# Substitutions in a nanobody against a Catenovulum response regulator

The target was a response regulator from an unclassified Catenovulum.

Target sequence: MNVLIVDDNTSVLNALEKKLISNKHQVTCAENGLAALSLVQDTQFDFIITDYKMPFMDGIKLIENLLADINIQPHQILLLSTDTSQALEFKVNQLNVQCLAKPVSAEKVVESMVHSYTFQAA

Starting nanobody, numbered sequentially along the chain: QVKLEESGGGLVQAGGSLRLSCAASGSLSSIYSMGWFRQAPGKEREFVADIRWDDDSTYYADSVKGRFTIYRDNYKNTVYLQMNSLKPEDTAVYYCNAEDRDSLEDYWGQGTQVTVSS

This is the structural model for those sequences.
Amino acid sequence: MNVLIVDDNTSVLNALEKKLISNKHQVTCAENGLAALSLVQDTQFDFIITDYKMPFMDGIKLIENLLADINIQPHQILLLSTDTSQALEFKVNQLNVQCLAKPVSAEKVVESMVHSYTFQAA
Amino acid sequence: QVKLEESGGGLVQAGGSLRLSCAASGSLSSIYSMGWFRQAPGKEREFVADIRWDDDSTYYADSVKGRFTIYRDNYKNTVYLQMNSLKPEDTAVYYCNAEDRDSLEDYWGQGTQVTVSS
Repeated sequence: MNVLIVDDNTSVLNALEKKLISNKHQVTCAENGLAALSLVQDTQFDFIITDYKMPFMDGIKLIENLLADINIQPHQILLLSTDTSQALEFKVNQLNVQCLAKPVSAEKVVESMVHSYTFQAA
Repeated sequence: QVKLEESGGGLVQAGGSLRLSCAASGSLSSIYSMGWFRQAPGKEREFVADIRWDDDSTYYADSVKGRFTIYRDNYKNTVYLQMNSLKPEDTAVYYCNAEDRDSLEDYWGQGTQVTVSS
């Protein structure tokens, strides 16, 4: 798959990129939501993995823009968050996007991505 | 600690308007977002709207989009919910909520009653 990873933490970006490449995916990284929106204008990605709390544009606002502005479906998006707030839970449910709680291994992220991508919304 | 104090609830006719206010005090530097939940009798508490503290971006529940507007006063640490075109199904206790940037626990107000009569 052609995968976009969005996270302001470069250590997280590097770990996920390495794991995805070892699983034979093509990977592009962005350090914030605005950079990610620029990248999706020029490239079609099969899957987008994003962090929640980021400067400039957080993961929820990024997902709203993606679903409104480009041809991507909720099952092609995975949100990562240390936050378990009721507000976040409601937002991910309303957007119909899968969320993984941090801390989480790169292996688990790749597994969840493949599961979400292969399971199409009925 | 963050303390939240709601005001502005009351009784209003359907089609009318109300503005809710929530004043925040205490350790405000850690606030990520502030907003509103509501709970009608016999129903689960549901998200209404919030506003992010650093860039004023907003998020709304689909049931209130186009009718409710959330905004804040940067100088008063106060968040407002302008509720227009009110319907009887908007009747609920409205709770102010603050999400901490670093903590996994939210802060809650005591709630303010909104009653919309037909």

All structures, and all verdicts on whether a substitution helped, hurt or left binding alone, came from computation rather than measurement.

## CDR3 beside target K53 and D83

The first design, R101->S, scored far below the starting nanobody. Binder R101 had hydrogen-bonded to target K53 through its backbone, and the serine variant could not be placed reliably on the target. Serine has the same backbone atoms, so that bond did not explain the drop.

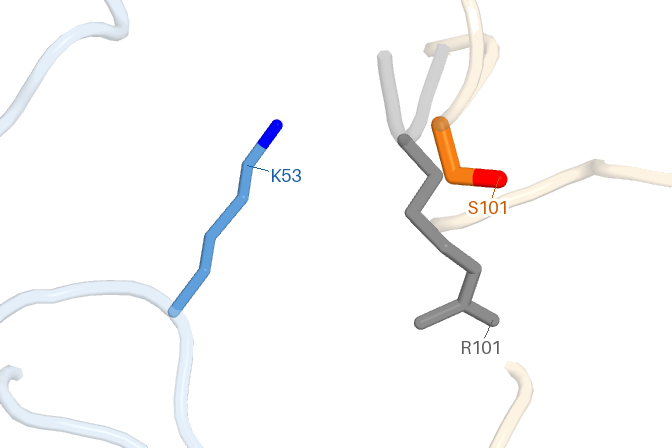
R101->S is laid onto the earlier pose near target K53, with the old side chain gray, the new one orange and the target residue blue. The close-ups each come from a single predicted structure, whose polar contacts are dashed; the description keeps to bonds found in a majority of the models.

With R101->N, predicted binding was weaker than at the start, and the binding mode was again uncertain. Both replacements removed a long, positive side chain, which may have mattered for the loop's shape or charge.

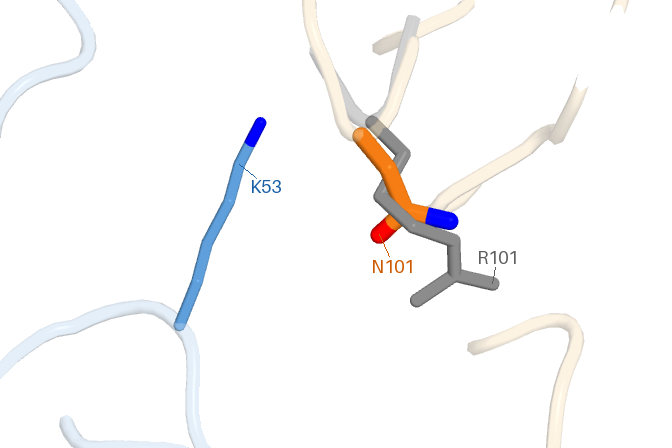
R101->N is shown beside target K53.

L104->I was computed to be strongly unfavorable. Binder L104 had only grazed target T82 and D83, yet the variant had no dependable pose. Branching nearer the backbone might have disturbed CDR3, but the contacts gave no clear reason.

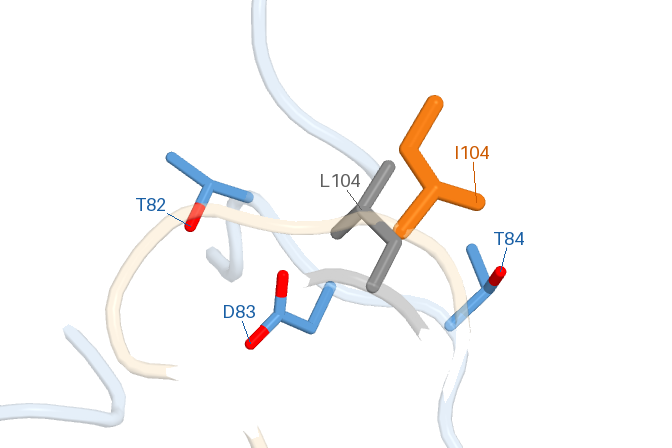
L104->I is shown with target T82, D83 and T84.

Combining E99->D with D100->T gave a poorer predicted binder than the start. Binder E99 had formed a salt bridge with target K53 and a hydrogen bond with S85, while lying near the like-charged D83. The backbone of binder D100 had also bonded to K53. The shorter aspartate may have fallen short of its partners, though no reliable pose was available to check this.

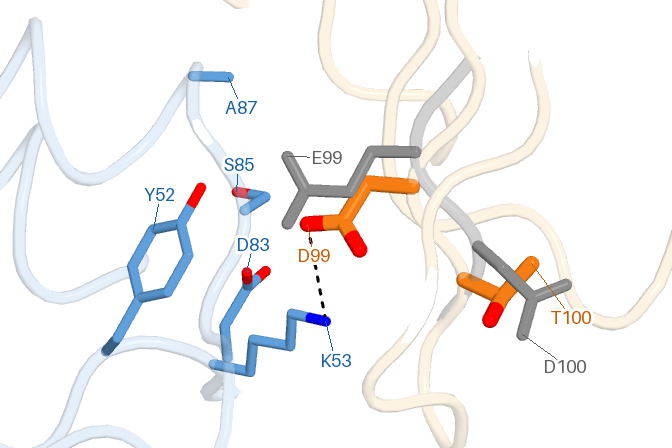
E99->D and D100->T appear with target Y52, K53, D83 and S85.

## CDR1, CDR2 and the rim of the site

S57->V with Y59->N was predicted to weaken binding sharply. Binder S57 had no lasting contact, whereas Y59 had rested against target I60, E64 and K91 and hydrogen-bonded to Q94. The variant's placement was uncertain, plausibly because asparagine cannot span two helices as the ring did.

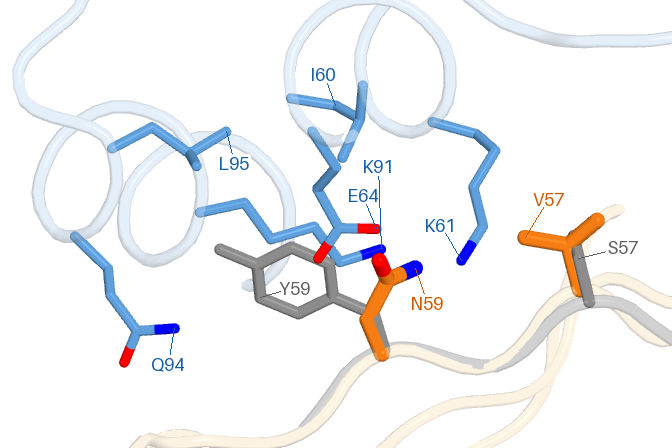
Y59->N and S57->V are laid onto the earlier pose near target I60, E64, K91 and Q94.

The design carrying Y32->K and T58->I scored far below the start. Binder Y32 had packed against target K53 and hydrogen-bonded to D58, while binder T58 only brushed target K61 and E64. No convincing pose emerged, and repulsion between the new lysine and K53 was one possible cause.

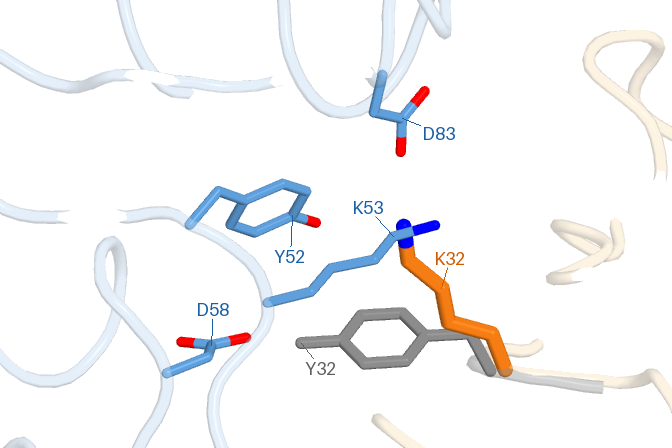
Y32->K is laid onto the earlier pose among target Y52, K53, D58 and D83.

Predicted binding was much weaker with S30->N and D54->E. Neither binder residue had touched the target consistently, and the variant could not be positioned with confidence, so the contacts left this result unexplained.

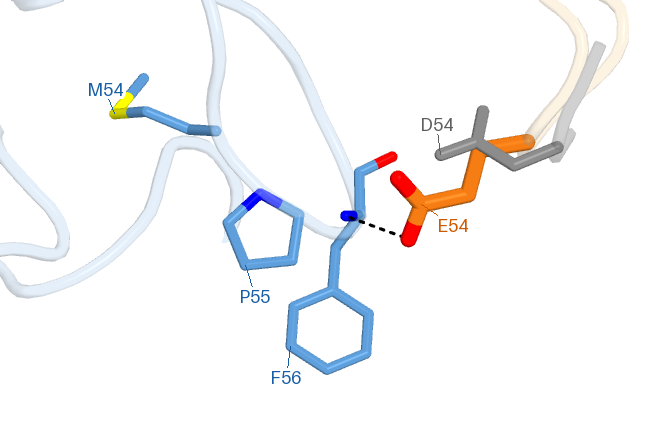
D54->E is shown near target M54, P55 and F56.

Y32->F with D106->E scored about level with the start and was not kept. Binder F32 lost the hydrogen bond to target D58 but lay against both Y52 and K53. Binder D106 had skimmed target S85 and Q86, whereas the longer E106 packed against S85 and bonded to the Q86 backbone. Binder L104 also settled onto target T82. These gains may have offset the missing hydroxyl.

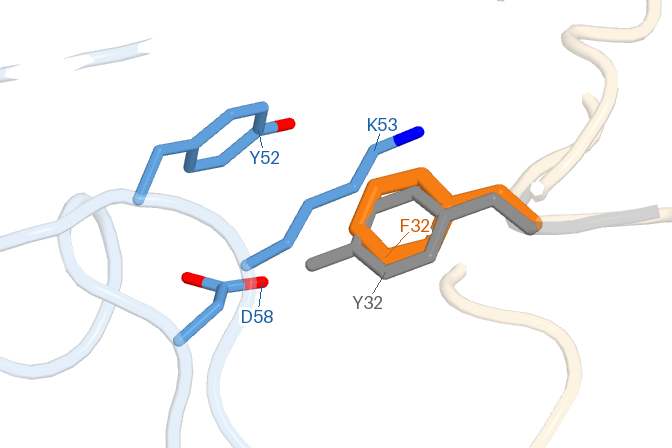
Y32->F is shown with target Y52, K53 and D58.

## CDR2 along target F56 to E64

D55->Y was predicted to strengthen binding greatly and became the best design so far. Binder D55 had scarcely reached target F56. The tyrosine packed against it and hydrogen-bonded to the backbone of F56 and M57, although binder E99 lost its hydrogen bond to target S85. Tyrosine probably suited this loop because it offered a ring to the phenylalanine and a hydroxyl to the exposed backbone.

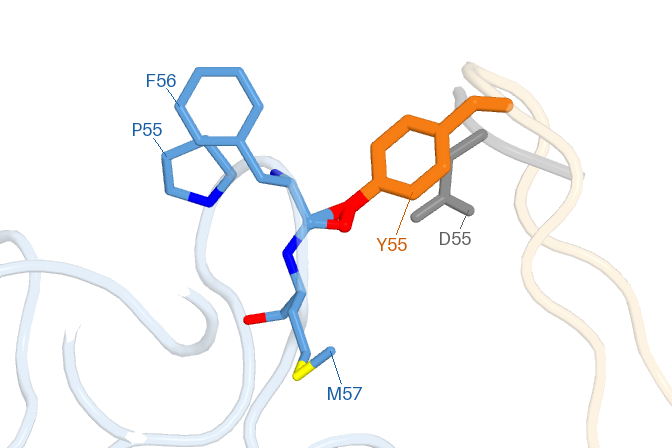
D55->Y is shown with target P55, F56 and M57.

Adding Y32->F and T58->Y to the Y55 design was computed to be highly unfavorable. Binder F32 again exchanged the bond to target D58 for contact with Y52. Binder T58 had by now formed a backbone hydrogen bond to target K61, which Y58 only grazed. Binder Y59 shifted toward target D58 and K61, leaving Q94 and L95. Since F32 had been tolerated in another pairing, the bulky Y58 was the likelier cause.

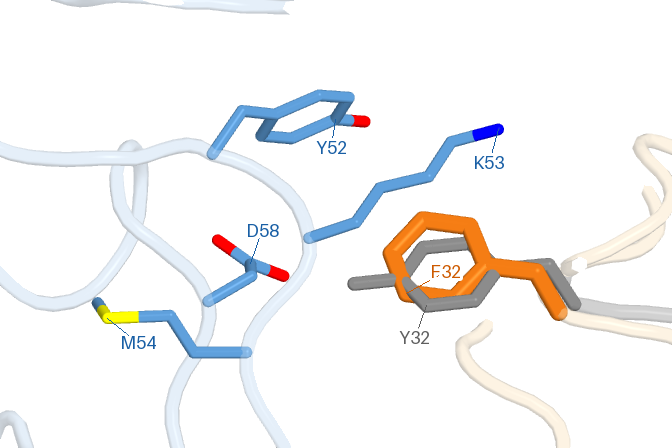
Y32->F appears among target Y52, K53, M54 and D58.

S57->Y with Y59->H scored far below the best design so far. Binder position 57 went from brushing target K61 to packing against F56 and M57. Binder H59, however, held only target E64, giving up I60, K91, Q94 and L95. The adjoining framework also let go of target F90 and lost its backbone bonds to Q94. New CDR3 contacts with target Y52 and S85 apparently could not compensate.

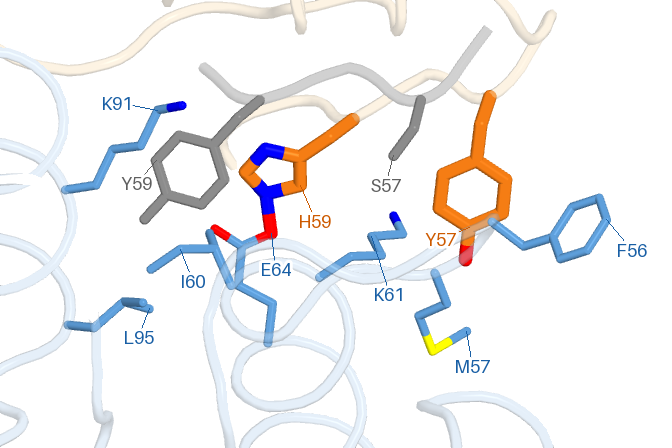
Y59->H and S57->Y are shown with target F56, M57, I60, E64 and K91.

S57->D together with Y59->I made a much poorer predicted binder. No trustworthy pose was found. Isoleucine is hydrophobic but lacks the reach and hydroxyl that tyrosine had used at target Q94, and the added charge at binder position 57 may also have contributed.

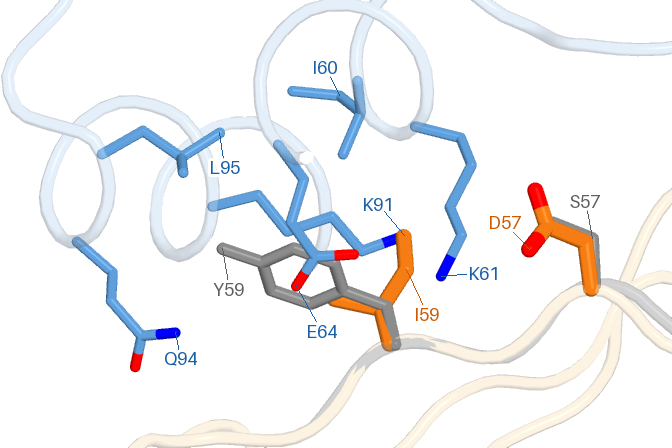
Y59->I and S57->D are laid onto the earlier pose near target I60, K61, E64 and Q94.

T58->S with D106->S scored above the Y55 design, and both substitutions were carried forward. Binder S58 kept the backbone bond to target K61, S106 gave up a faint contact with target S85, and binder E99 lost its salt bridge to target K53. These contacts did not account for the gain, and neither substitution was tested alone.

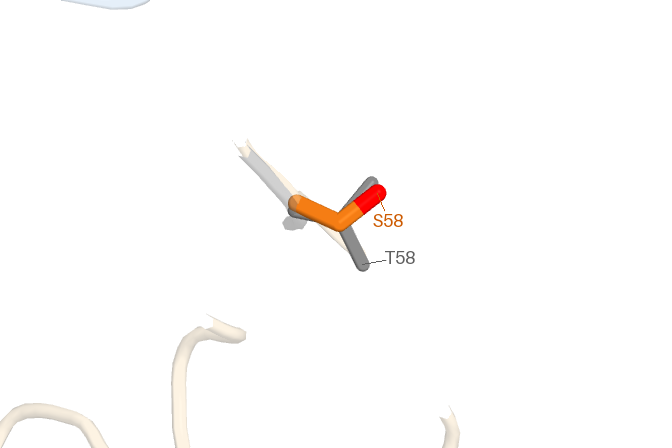
T58->S is shown with no target residue close enough to draw.

D50->Y with S58->D was predicted to weaken binding severely. Binder D50 had formed a salt bridge with target K91, and S58 a backbone bond with target K61. The variant lacked a reliable pose. Replacing a charge partner with a bulky ring was a plausible cause, as was placing an acid near target E64.

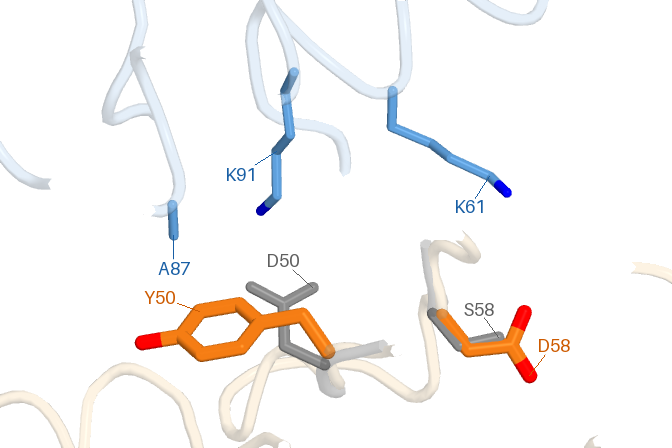
D50->Y and S58->D are laid onto the earlier pose near target K61, A87 and K91.

For Y55->N with Y59->M, predicted binding was far weaker than for the best design so far. Binder N55 bonded to the backbone of target F56 but no longer packed against it. Binder M59 preserved the tyrosine's packing without its bond to target Q94. Binder R52 and S58 also lost hydrogen bonds, and framework contacts around target F90 rearranged. Each replacement seemed to do only part of a tyrosine's job.

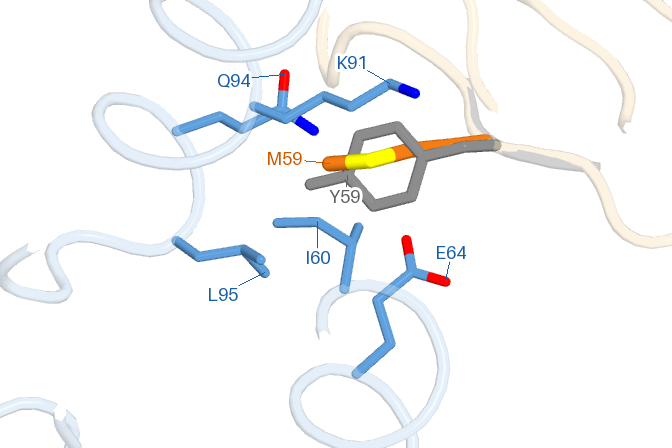
Y59->M is shown among target I60, E64, K91, Q94 and L95.

## The binder loops around target K53 to F56

D100->T with L104->T was computed to be favorable, giving a new best design so far. Binder T100 retained the backbone bond to target K53, while T104 gave up the leucine's packing against target D83. Binder S103 gained a hydrogen bond to K53, and Y55 added contact with target P55 and a bond to the F56 backbone. The benefit may therefore have come from resettled loops. The result also hinted that E99->D had been the costly half of the earlier pair with T100.

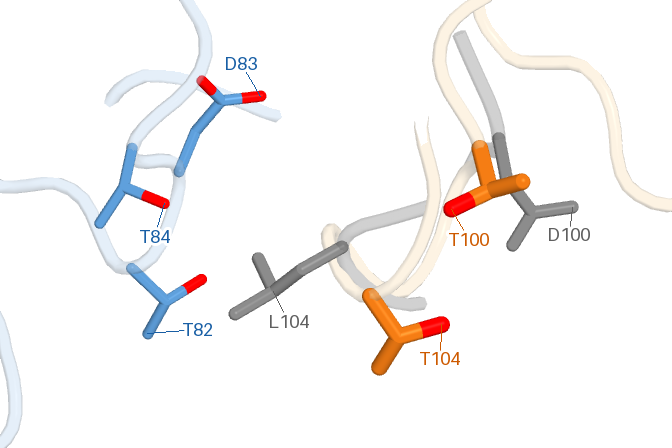
D100->T and L104->T are shown with target T82, D83 and T84.

Y32->R scored far below that design. It removed the ring lying against target K53 and the hydroxyl bonded to D58, and the resulting pose was uncertain. As with lysine, a positive charge probably sat poorly beside K53.

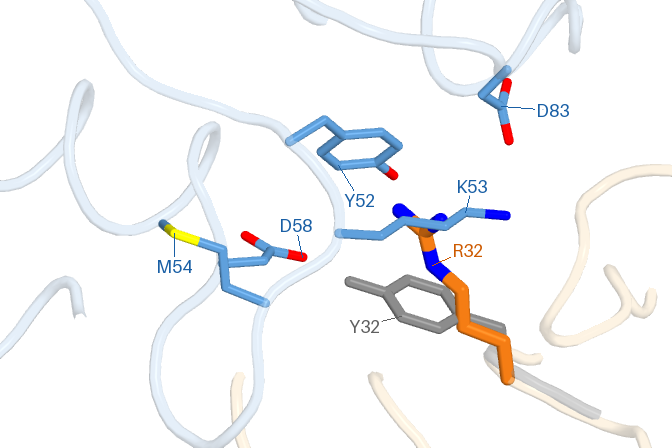
Y32->R is laid onto the earlier pose near target Y52, K53, D58 and D83.

Y32->D with Y55->W produced a much poorer predicted binder. Binder D32 formed a salt bridge with target K53 in place of the tyrosine's contacts. Binder W55 still covered target P55 and F56 but lost the backbone bond. Binder R52 lost its bond to target M54, and Y59 slid from target E64 and Q94 toward D58 and K61. A new charge pair was apparently not worth these losses.

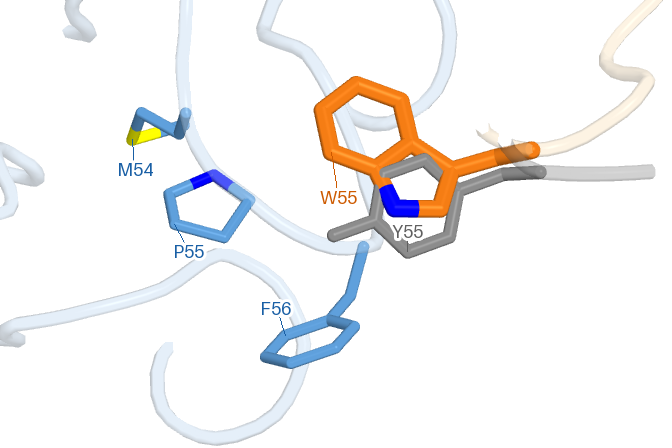
Y55->W is shown with target M54, P55 and F56.

## The interface as a whole

The best design overall carried D55->Y, T58->S, D100->T, L104->T and D106->S. Its predicted binding was far stronger than the starting nanobody's, and its interface was modelled with confidence.

Final sequence: QVKLEESGGGLVQAGGSLRLSCAASGSLSSIYSMGWFRQAPGKEREFVADIRWDYDSSYYADSVKGRFTIYRDNYKNTVYLQMNSLKPEDTAVYYCNAETRDSTESYWGQGTQVTVSS

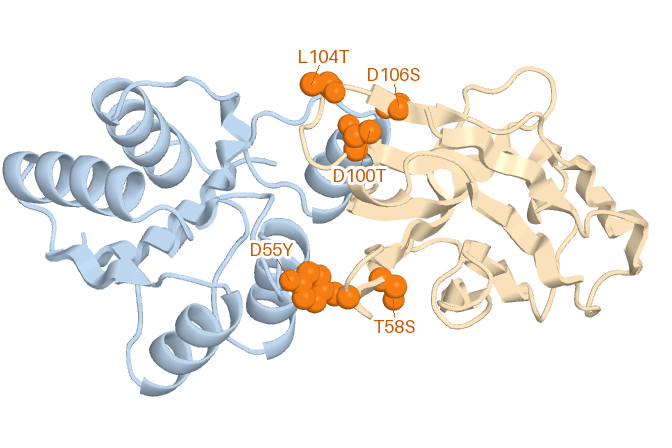
The final complex is shown with the target pale blue, the binder pale orange and the side chains that differ from the start as orange spheres.

The predictions favored tyrosines that could both pack and hydrogen-bond at three binder positions: 55 on the target's P55–F56 loop, 59 between the helices bearing target I60 and Q94, and 32 beside target K53 and D58. Only Y55 was isolated as a gain, and phenylalanine was tolerated at 32 in one pairing.

Around them, binder D50 and R52 supplied opposite charges for target K91 and D58. Framework F37 and F47 covered the target helix from Q86 to K91, and binder Y60 and D62 bonded to target Q94. Of these supporting positions, only 50 was ever varied.

The favored design kept R101 and had small polar residues at binder positions 58, 100, 104 and 106, which arrived in pairs. The predictions argued against a positive charge at 32, serine or asparagine at 101, and isoleucine at 104. On the weaker evidence of paired substitutions, they also argued against replacing Y59, Y55 or D50, or putting a bulky or acidic residue at binder position 58.